An arginine on a helix of the target reaches into a cluster of acidic side chains on the binder. Beside it lie a second arginine and a hydrophobic surface bordered by aspartates. The target is the GIY-YIG domain of UvrABC system protein C from Haloquadratum walsbyi, and its partner is an 85-residue minibinder. All structures here are computed models, and all binding outcomes are predictions drawn from them, not measurements.

Target sequence: AEPGVYQFLEDNTVRYVGKALELRDRVRSYADPRSERIRQMVARADDIDIALTETETQALLLEANLIKRHQPRYNV

Starting binder: FSEEEKAEARRRMQAAVDRGIRKAKREIAKGGATADEVIDSIEPEVDELEDIMKEFRGDREFLRELMKAMAMFPLAVLKLILASQ

Here is the predicted structure of the unmutated complex.
Amino acid sequence: AEPGVYQFLEDNTVRYVGKALELRDRVRSYADPRSERIRQMVARADDIDIALTETETQALLLEANLIKRHQPRYNV
Amino acid sequence: FSEEEKAEARRRMQAAVDRGIRKAKREIAKGGATADEVIDSIEPEVDELEDIMKEFRGDREFLRELMKAMAMFPLAVLKLILASQ
Repeated sequence: AEPGVYQFLEDNTVRYVGKALELRDRVRSYADPRSERIRQMVARADDIDIALTETETQALLLEANLIKRHQPRYNV
Repeated sequence: FSEEEKAEARRRMQAAVDRGIRKAKREIAKGGATADEVIDSIEPEVDELEDIMKEFRGDREFLRELMKAMAMFPLAVLKLILASQ
């Protein structure tokens, strides 16, 4: 995988932002039936956007900016 | 990278995804499979997708296309797991 961010979308609305290098490791937590918030996020997502960065530091900053801009439902 | 090389990469990606989805459905159909067991069953296909992406590191736009396909695959598997619960 490469540094960057992914965005889960529902009807073209950004619902969750995460860092691309973390996605593979987080798949198991996304399947946890005890998290109703995550279950809803996964069930409703219909698309993913990817934005690549050159470094993980740039990905961290981009993630923070996208969360601030979009206020995605399932972050924090 | 040539358009032929990219077309072949797309075919390889789709074949791995299709195979992984069939494996996930098979594991779920057995009954009693945990989410971890389903995810374990498709790890070879995830590895194959990552290997394909490594071949195209020099083409950032095509790499973005491949990474999107890579991300959509585990999302699809997660949806299958959650629907089975």

The binder's second helix faces those arginines, Arg24 and Arg28, while its third covers target Val27, Val42, Ile48, Ile50 and Leu52. Each step makes several replacements in the parent, the best design so far.

## Step 1: M70F, A71M, L82H

Do M70F, A71M and L82H tend to improve or spoil predicted binding? They improve it slightly, and this design becomes the parent.

Binder Ala71 touches only target Ile48, whereas the longer methionine also reaches Tyr6, Ala20, Leu23 and Ile50. Binder His82 keeps leucine's packing and adds a hydrogen bond to the backbone of target Tyr30. Either could explain the gain, while binder Phe70 makes no lasting contact.

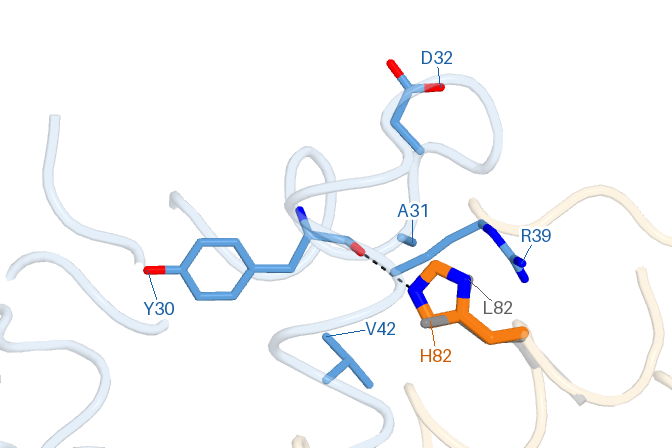
L82H, with the old side chain gray, the new one orange, and target Tyr30, Ala31, Asp32, Arg39 and Val42 blue. These views use one predicted model apiece and draw its polar contacts as dashes; the text goes by what most predictions agree on, which may be fewer bonds.

## Step 2: T34S, K79Q, H82F

Is predicted binding better after T34S, K79Q and H82F, or not? It's worse, so the parent stays.

Binder Lys79 hydrogen-bonds to the backbone of target Val42, Ala43 and Ala45, at a helix end where positive charge is generally welcome. Glutamine lacks that charge and loses the Ala43 bond. Binder Phe82 still packs, but has no ring nitrogen to bond with target Tyr30. Binder position 34 stays off the interface.

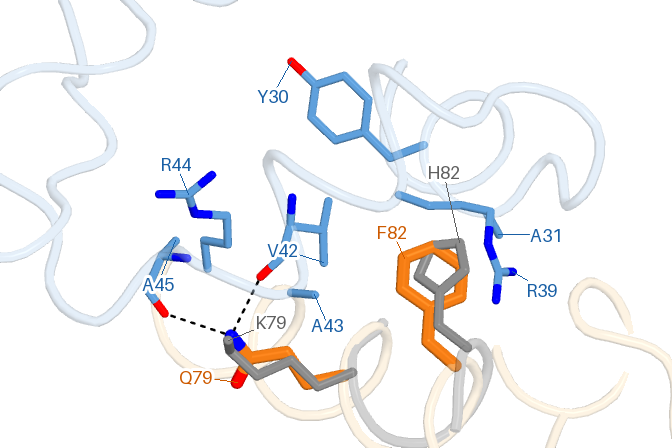
H82F and K79Q beside target Tyr30, Arg39, Val42, Ala43 and Ala45.

## Step 3: A33L, R64Q, M72K, H82F

A quick check on A33L, R64Q, M72K and H82F: gain, loss or wash? A predicted loss, and none is kept.

Binder Gln64 shifts a backbone hydrogen bond from target Ile50 to Leu52. Binder Lys72 trades packing for a salt bridge with target Asp47, but binder Lys68 loses its own bridge there. With binder Leu33 out of contact, the missing bond to target Tyr30 is again a suspect.

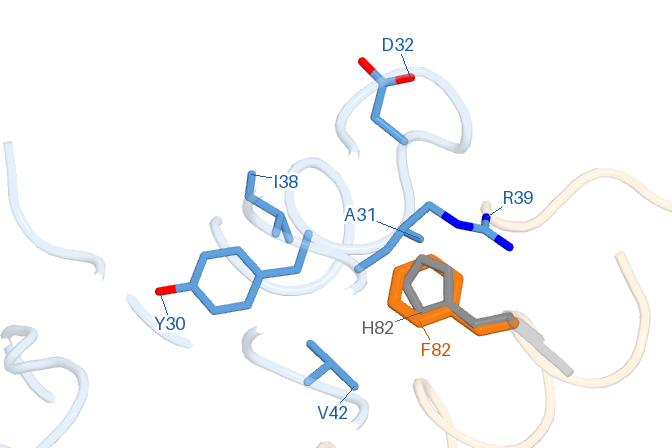
H82F among target Tyr30, Ala31, Ile38, Arg39 and Val42.

## Step 4: R57K, M72F, H82F

How do R57K, M72F and H82F alter the way the binder recognises the target? Modelled recognition worsens, and the parent stands.

Binder Lys57 preserves the salt bridge to target Glu2, and Phe72, like methionine, rests against target Asp47 and Ile48. The cost may lie in the lost bond to target Tyr30, or in reduced packing around target Ile50 and Ala20.

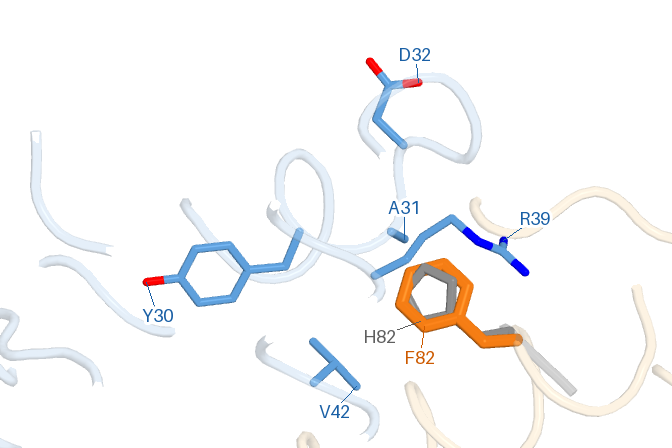
H82F with target Tyr30, Ala31, Asp32, Arg39 and Val42.

## Step 5: D47K, R60W, M71F, K79S

Would you expect D47K, R60W, M71F and K79S to improve or spoil binding? They spoil it badly in the prediction and are dropped.

The model finds no reliable placement, so only the old contacts offer clues. D47K puts a positive charge where the binder pairs with target Arg24, and serine is probably too short for the backbone bonds of binder Lys79. The new aromatic rings may also fit poorly.

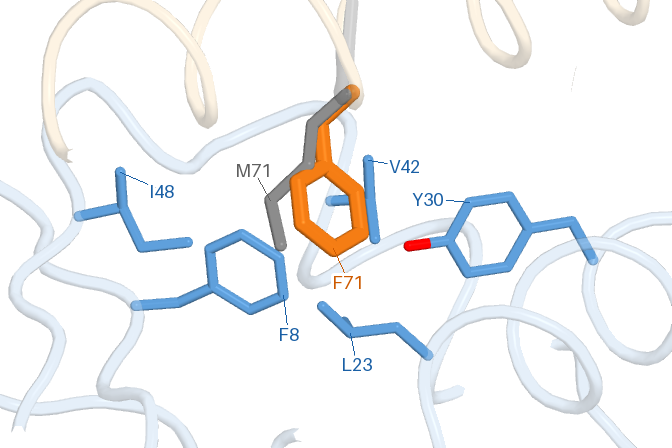
M71F, with the old binder laid onto the new pose, near target Phe8, Leu23, Tyr30, Val42 and Ile48.

## Step 6: G20A, R64L, M72K, P74I

Is binding better after G20A, R64L, M72K and P74I? Slightly better, the model predicts, and all four carry forward.

Binder Leu64 gives up arginine's backbone hydrogen bond but lies against both target Ile50 and Leu52, a natural hydrophobic match. Binder Lys72 pairs with target Asp47, and this time binder Lys68 finds a new partner in target Asp49. Binder Ile74 keeps the contact with target Val27. Removing proline there, and glycine at the noncontacting position 20, may steady the binder's helices.

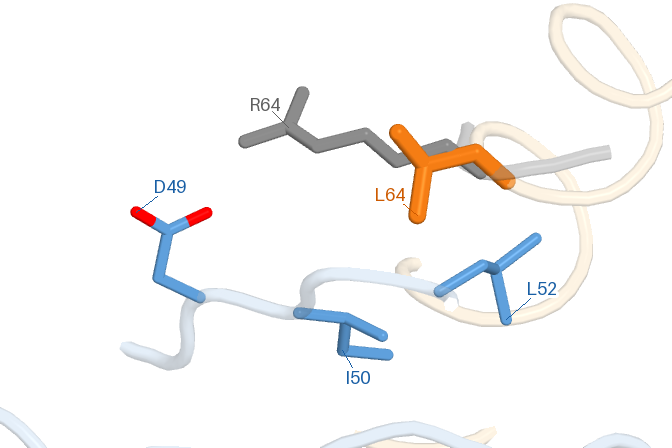
R64L beside target Asp49, Ile50 and Leu52.

## Step 7: V46I, M71A, H82F

Are V46I, M71A and H82F a gain, a loss or a wash? A predicted wash, so the parent remains.

Binder Ala71 loses contact with target Tyr6 and Leu23, and Phe82 loses the bond to target Tyr30. Meanwhile binder Ile46 settles against target Arg24, and binder Phe70 picks up Leu23. These changes may cancel, which suggests that losing the histidine bond can be tolerated.

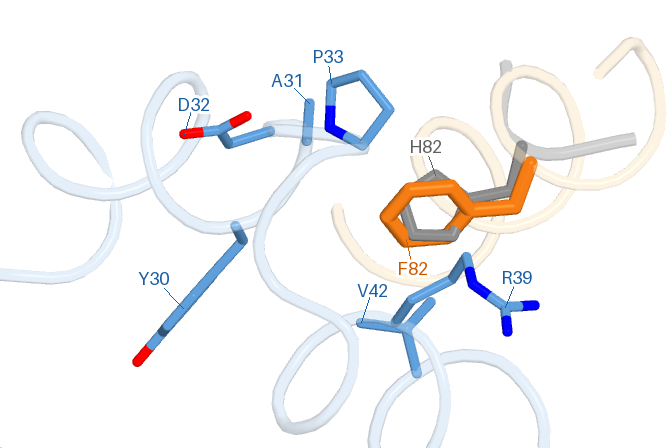
H82F near target Tyr30, Ala31, Pro33, Arg39 and Val42.

## Step 8: M13F, V46M, M67R

How do M13F, V46M and M67R change recognition? It improves in the prediction, giving a new parent.

Binder Met46 lies against target Arg24, which valine only grazes, and binder Phe70 gains target Leu23. Yet binder Arg67 merely brushes target Ile50 and Leu52, where methionine packs, and binder Phe13 has no stable contact. The added packing may outweigh the loss, but the contacts do not settle it.

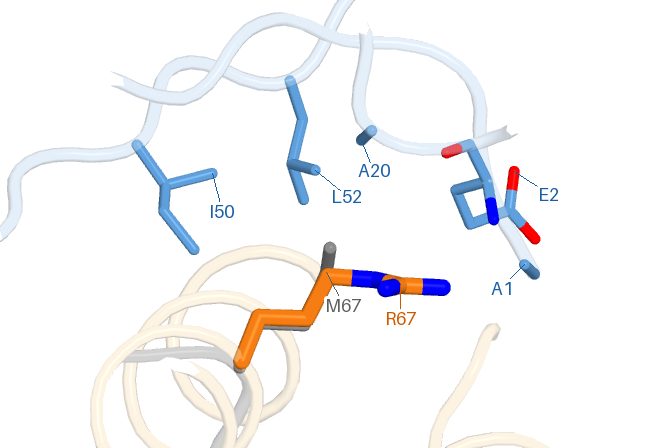
M67R among target Ala1, Glu2, Ala20, Ile50 and Leu52.

## Step 9: D36E, E50Q, L63Y

Do D36E, E50Q and L63Y tend to help or spoil binding? They are predicted to spoil it and are set aside.

Binder Glu36 keeps the salt bridge with target Arg28, but neutral Gln50 reduces the bridge with target Arg24 to a hydrogen bond. Binder Tyr63 adds a bond to the backbone of target Glu2, while binder Met71 and Leu75 lose target Ile50 and Ile48, respectively. Weaker charge pairing or disturbed packing could be responsible.

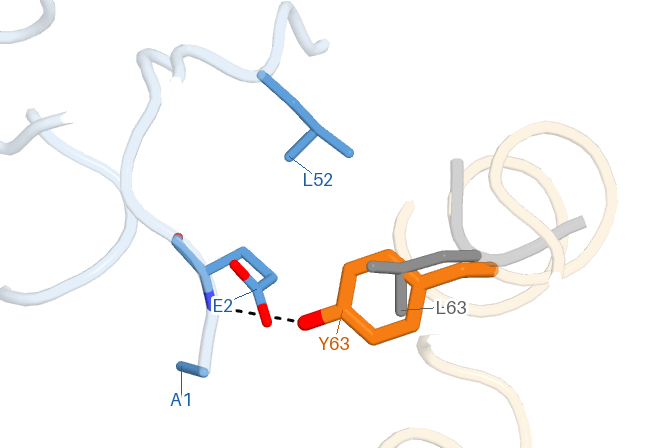
L63Y beside target Ala1, Glu2 and Leu52.

## Step 10: L64R, R67M, H82F

Is computed binding better after L64R, R67M and H82F, or not? It's worse, and the parent is retained.

Binder Arg64 gains a salt bridge to target Asp49 and a backbone bond to Ile50, but leaves Leu52, which binder Met67 now covers. The new polar contacts apparently fail to repay the lost bond to target Tyr30 and the thinner packing by binder Met71 and Leu75.

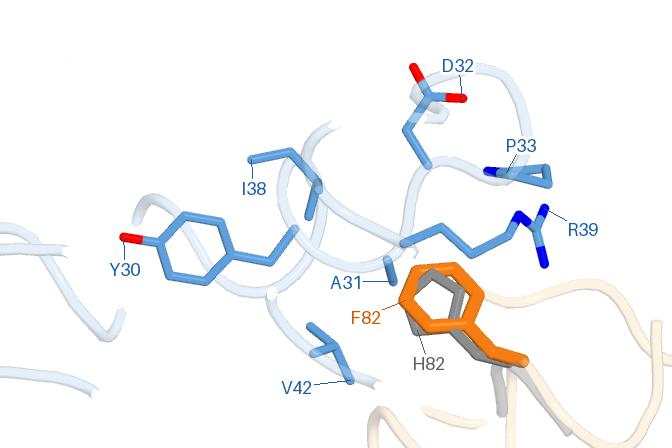
H82F with target Tyr30, Ala31, Ile38, Arg39 and Val42.

## Step 11: L64Q, K79D, H82F

A quick check on L64Q, K79D and H82F: gain, loss or wash? A large predicted loss, so nothing carries forward.

Binder Asp79 loses lysine's backbone bonds and brings negative charge toward the carbonyls of target Val42 and Ala43, which probably repel it. Binder Gln64 swaps packing on target Ile50 for a backbone bond, and Phe82 forfeits the bond to target Tyr30. The charge reversal is a plausible cause, though it is not tested alone.

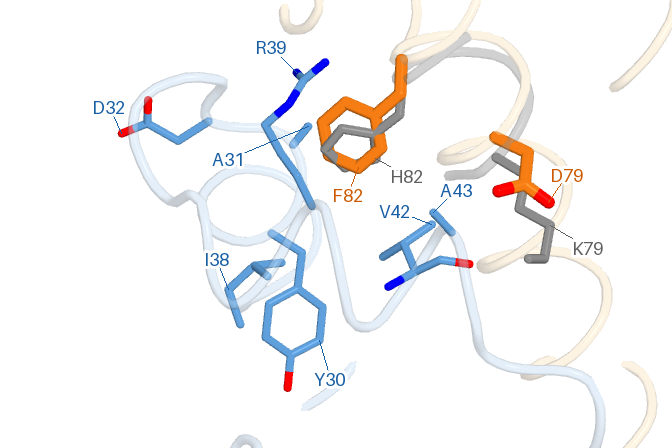
H82F and K79D near target Tyr30, Ala31, Arg39, Val42 and Ala43.

## Step 12: A35Y, I39D, R67F, Q85L

What do A35Y, I39D, R67F and Q85L do to recognition? It worsens sharply in the prediction, and the parent stays.

No trustworthy arrangement of the complex emerges. In the parent, binder Ile39 rests on target Val27 and Arg28, so aspartate may bury a charge against a nonpolar surface. Tyrosine may be too large where binder Ala35 meets target Ala31. The roles of the other replacements are unclear.

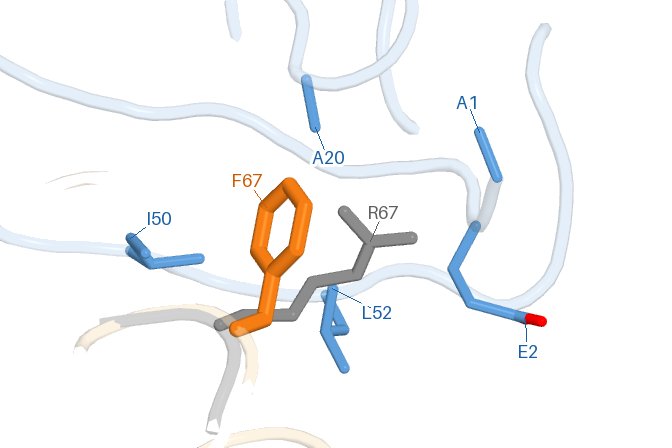
R67F with target Ala1, Glu2, Ala20, Ile50 and Leu52.

## Step 13: A7E, P44D, K54D

Would A7E, P44D and K54D tend to improve or spoil binding? They improve predicted binding, and this design becomes the parent.

None of the old side chains holds a contact with the target. Binder Asp54 now hydrogen-bonds to the backbone of target Ala1, despite the like charge of nearby Glu2, and binder Leu75 and Leu78 extend their packing. Binder Glu7 and Asp44 stay off the interface, though removing proline may regularise the second helix.

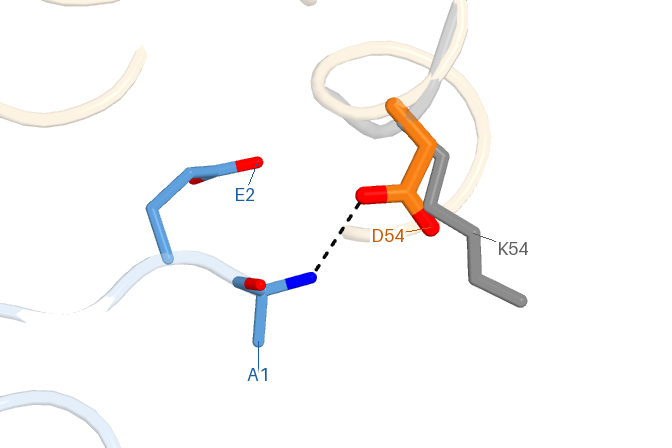
K54D beside target Ala1 and Glu2.

## Step 14: E50Q, L64R, H82F

Is binding better after E50Q, L64R and H82F? No, it is predicted to be far worse, and they are discarded.

Binder Gln50 loses glutamate's faint contacts with target Ala1 and Arg24. Binder Arg64 exchanges packing on target Ile50 and Leu52 for polar contacts with Asp49 and the Ile50 backbone. The bonds to target Tyr30 and Ala1 also vanish, so several losses may be adding up.

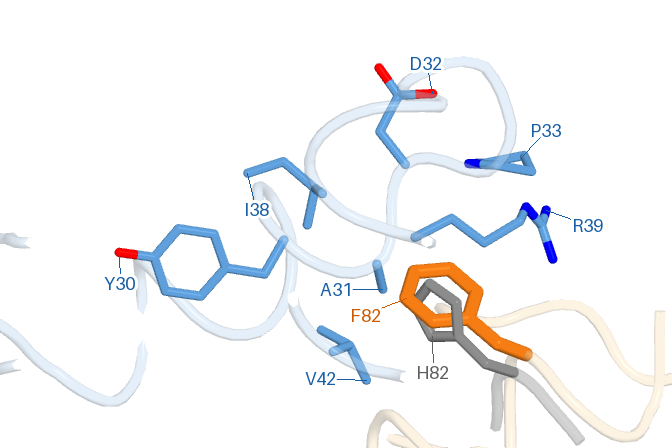
H82F among target Tyr30, Ala31, Pro33, Ile38, Arg39 and Val42.

## The resulting design

The best design comes from step 13 and is predicted to bind far better than the start. It combines the replacements of steps 1, 6, 8 and 13.

Final binder: FSEEEKEEARRRFQAAVDRAIRKAKREIAKGGATADEVIDSIEDEMDELEDIMDEFRGDREFLLELRKAFMKFILAVLKLIHASQ

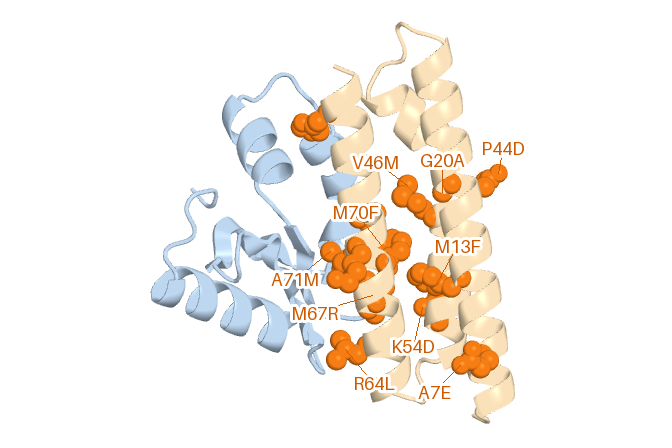
The final complex, with the target pale blue, the binder pale orange and side chains that differ from the start as orange spheres.

The predictions favor an acidic second helix, with binder Asp36, Asp40, Glu43 and Asp47 facing target Arg24 and Arg28, supported by nonpolar side chains at binder positions 35, 39 and 46. On the third helix, they favor hydrophobic residues at 63, 64, 70, 71, 74, 75 and 78, edged by lysines at 68 and 72 for target Asp49 and Asp47. Binder Lys79 and His82 complete the interface with hydrogen bonds to the target's backbone.

The predictions disfavor combinations that reverse the charge at binder position 47, replace Lys79, neutralise Glu50, return a polar side chain to 64, or put bulk at 35 alongside charge at 39. No design with phenylalanine at 82 improves on its parent. Because every replacement arrives with others, these are preferences inferred from groups, and no single residue's share is established.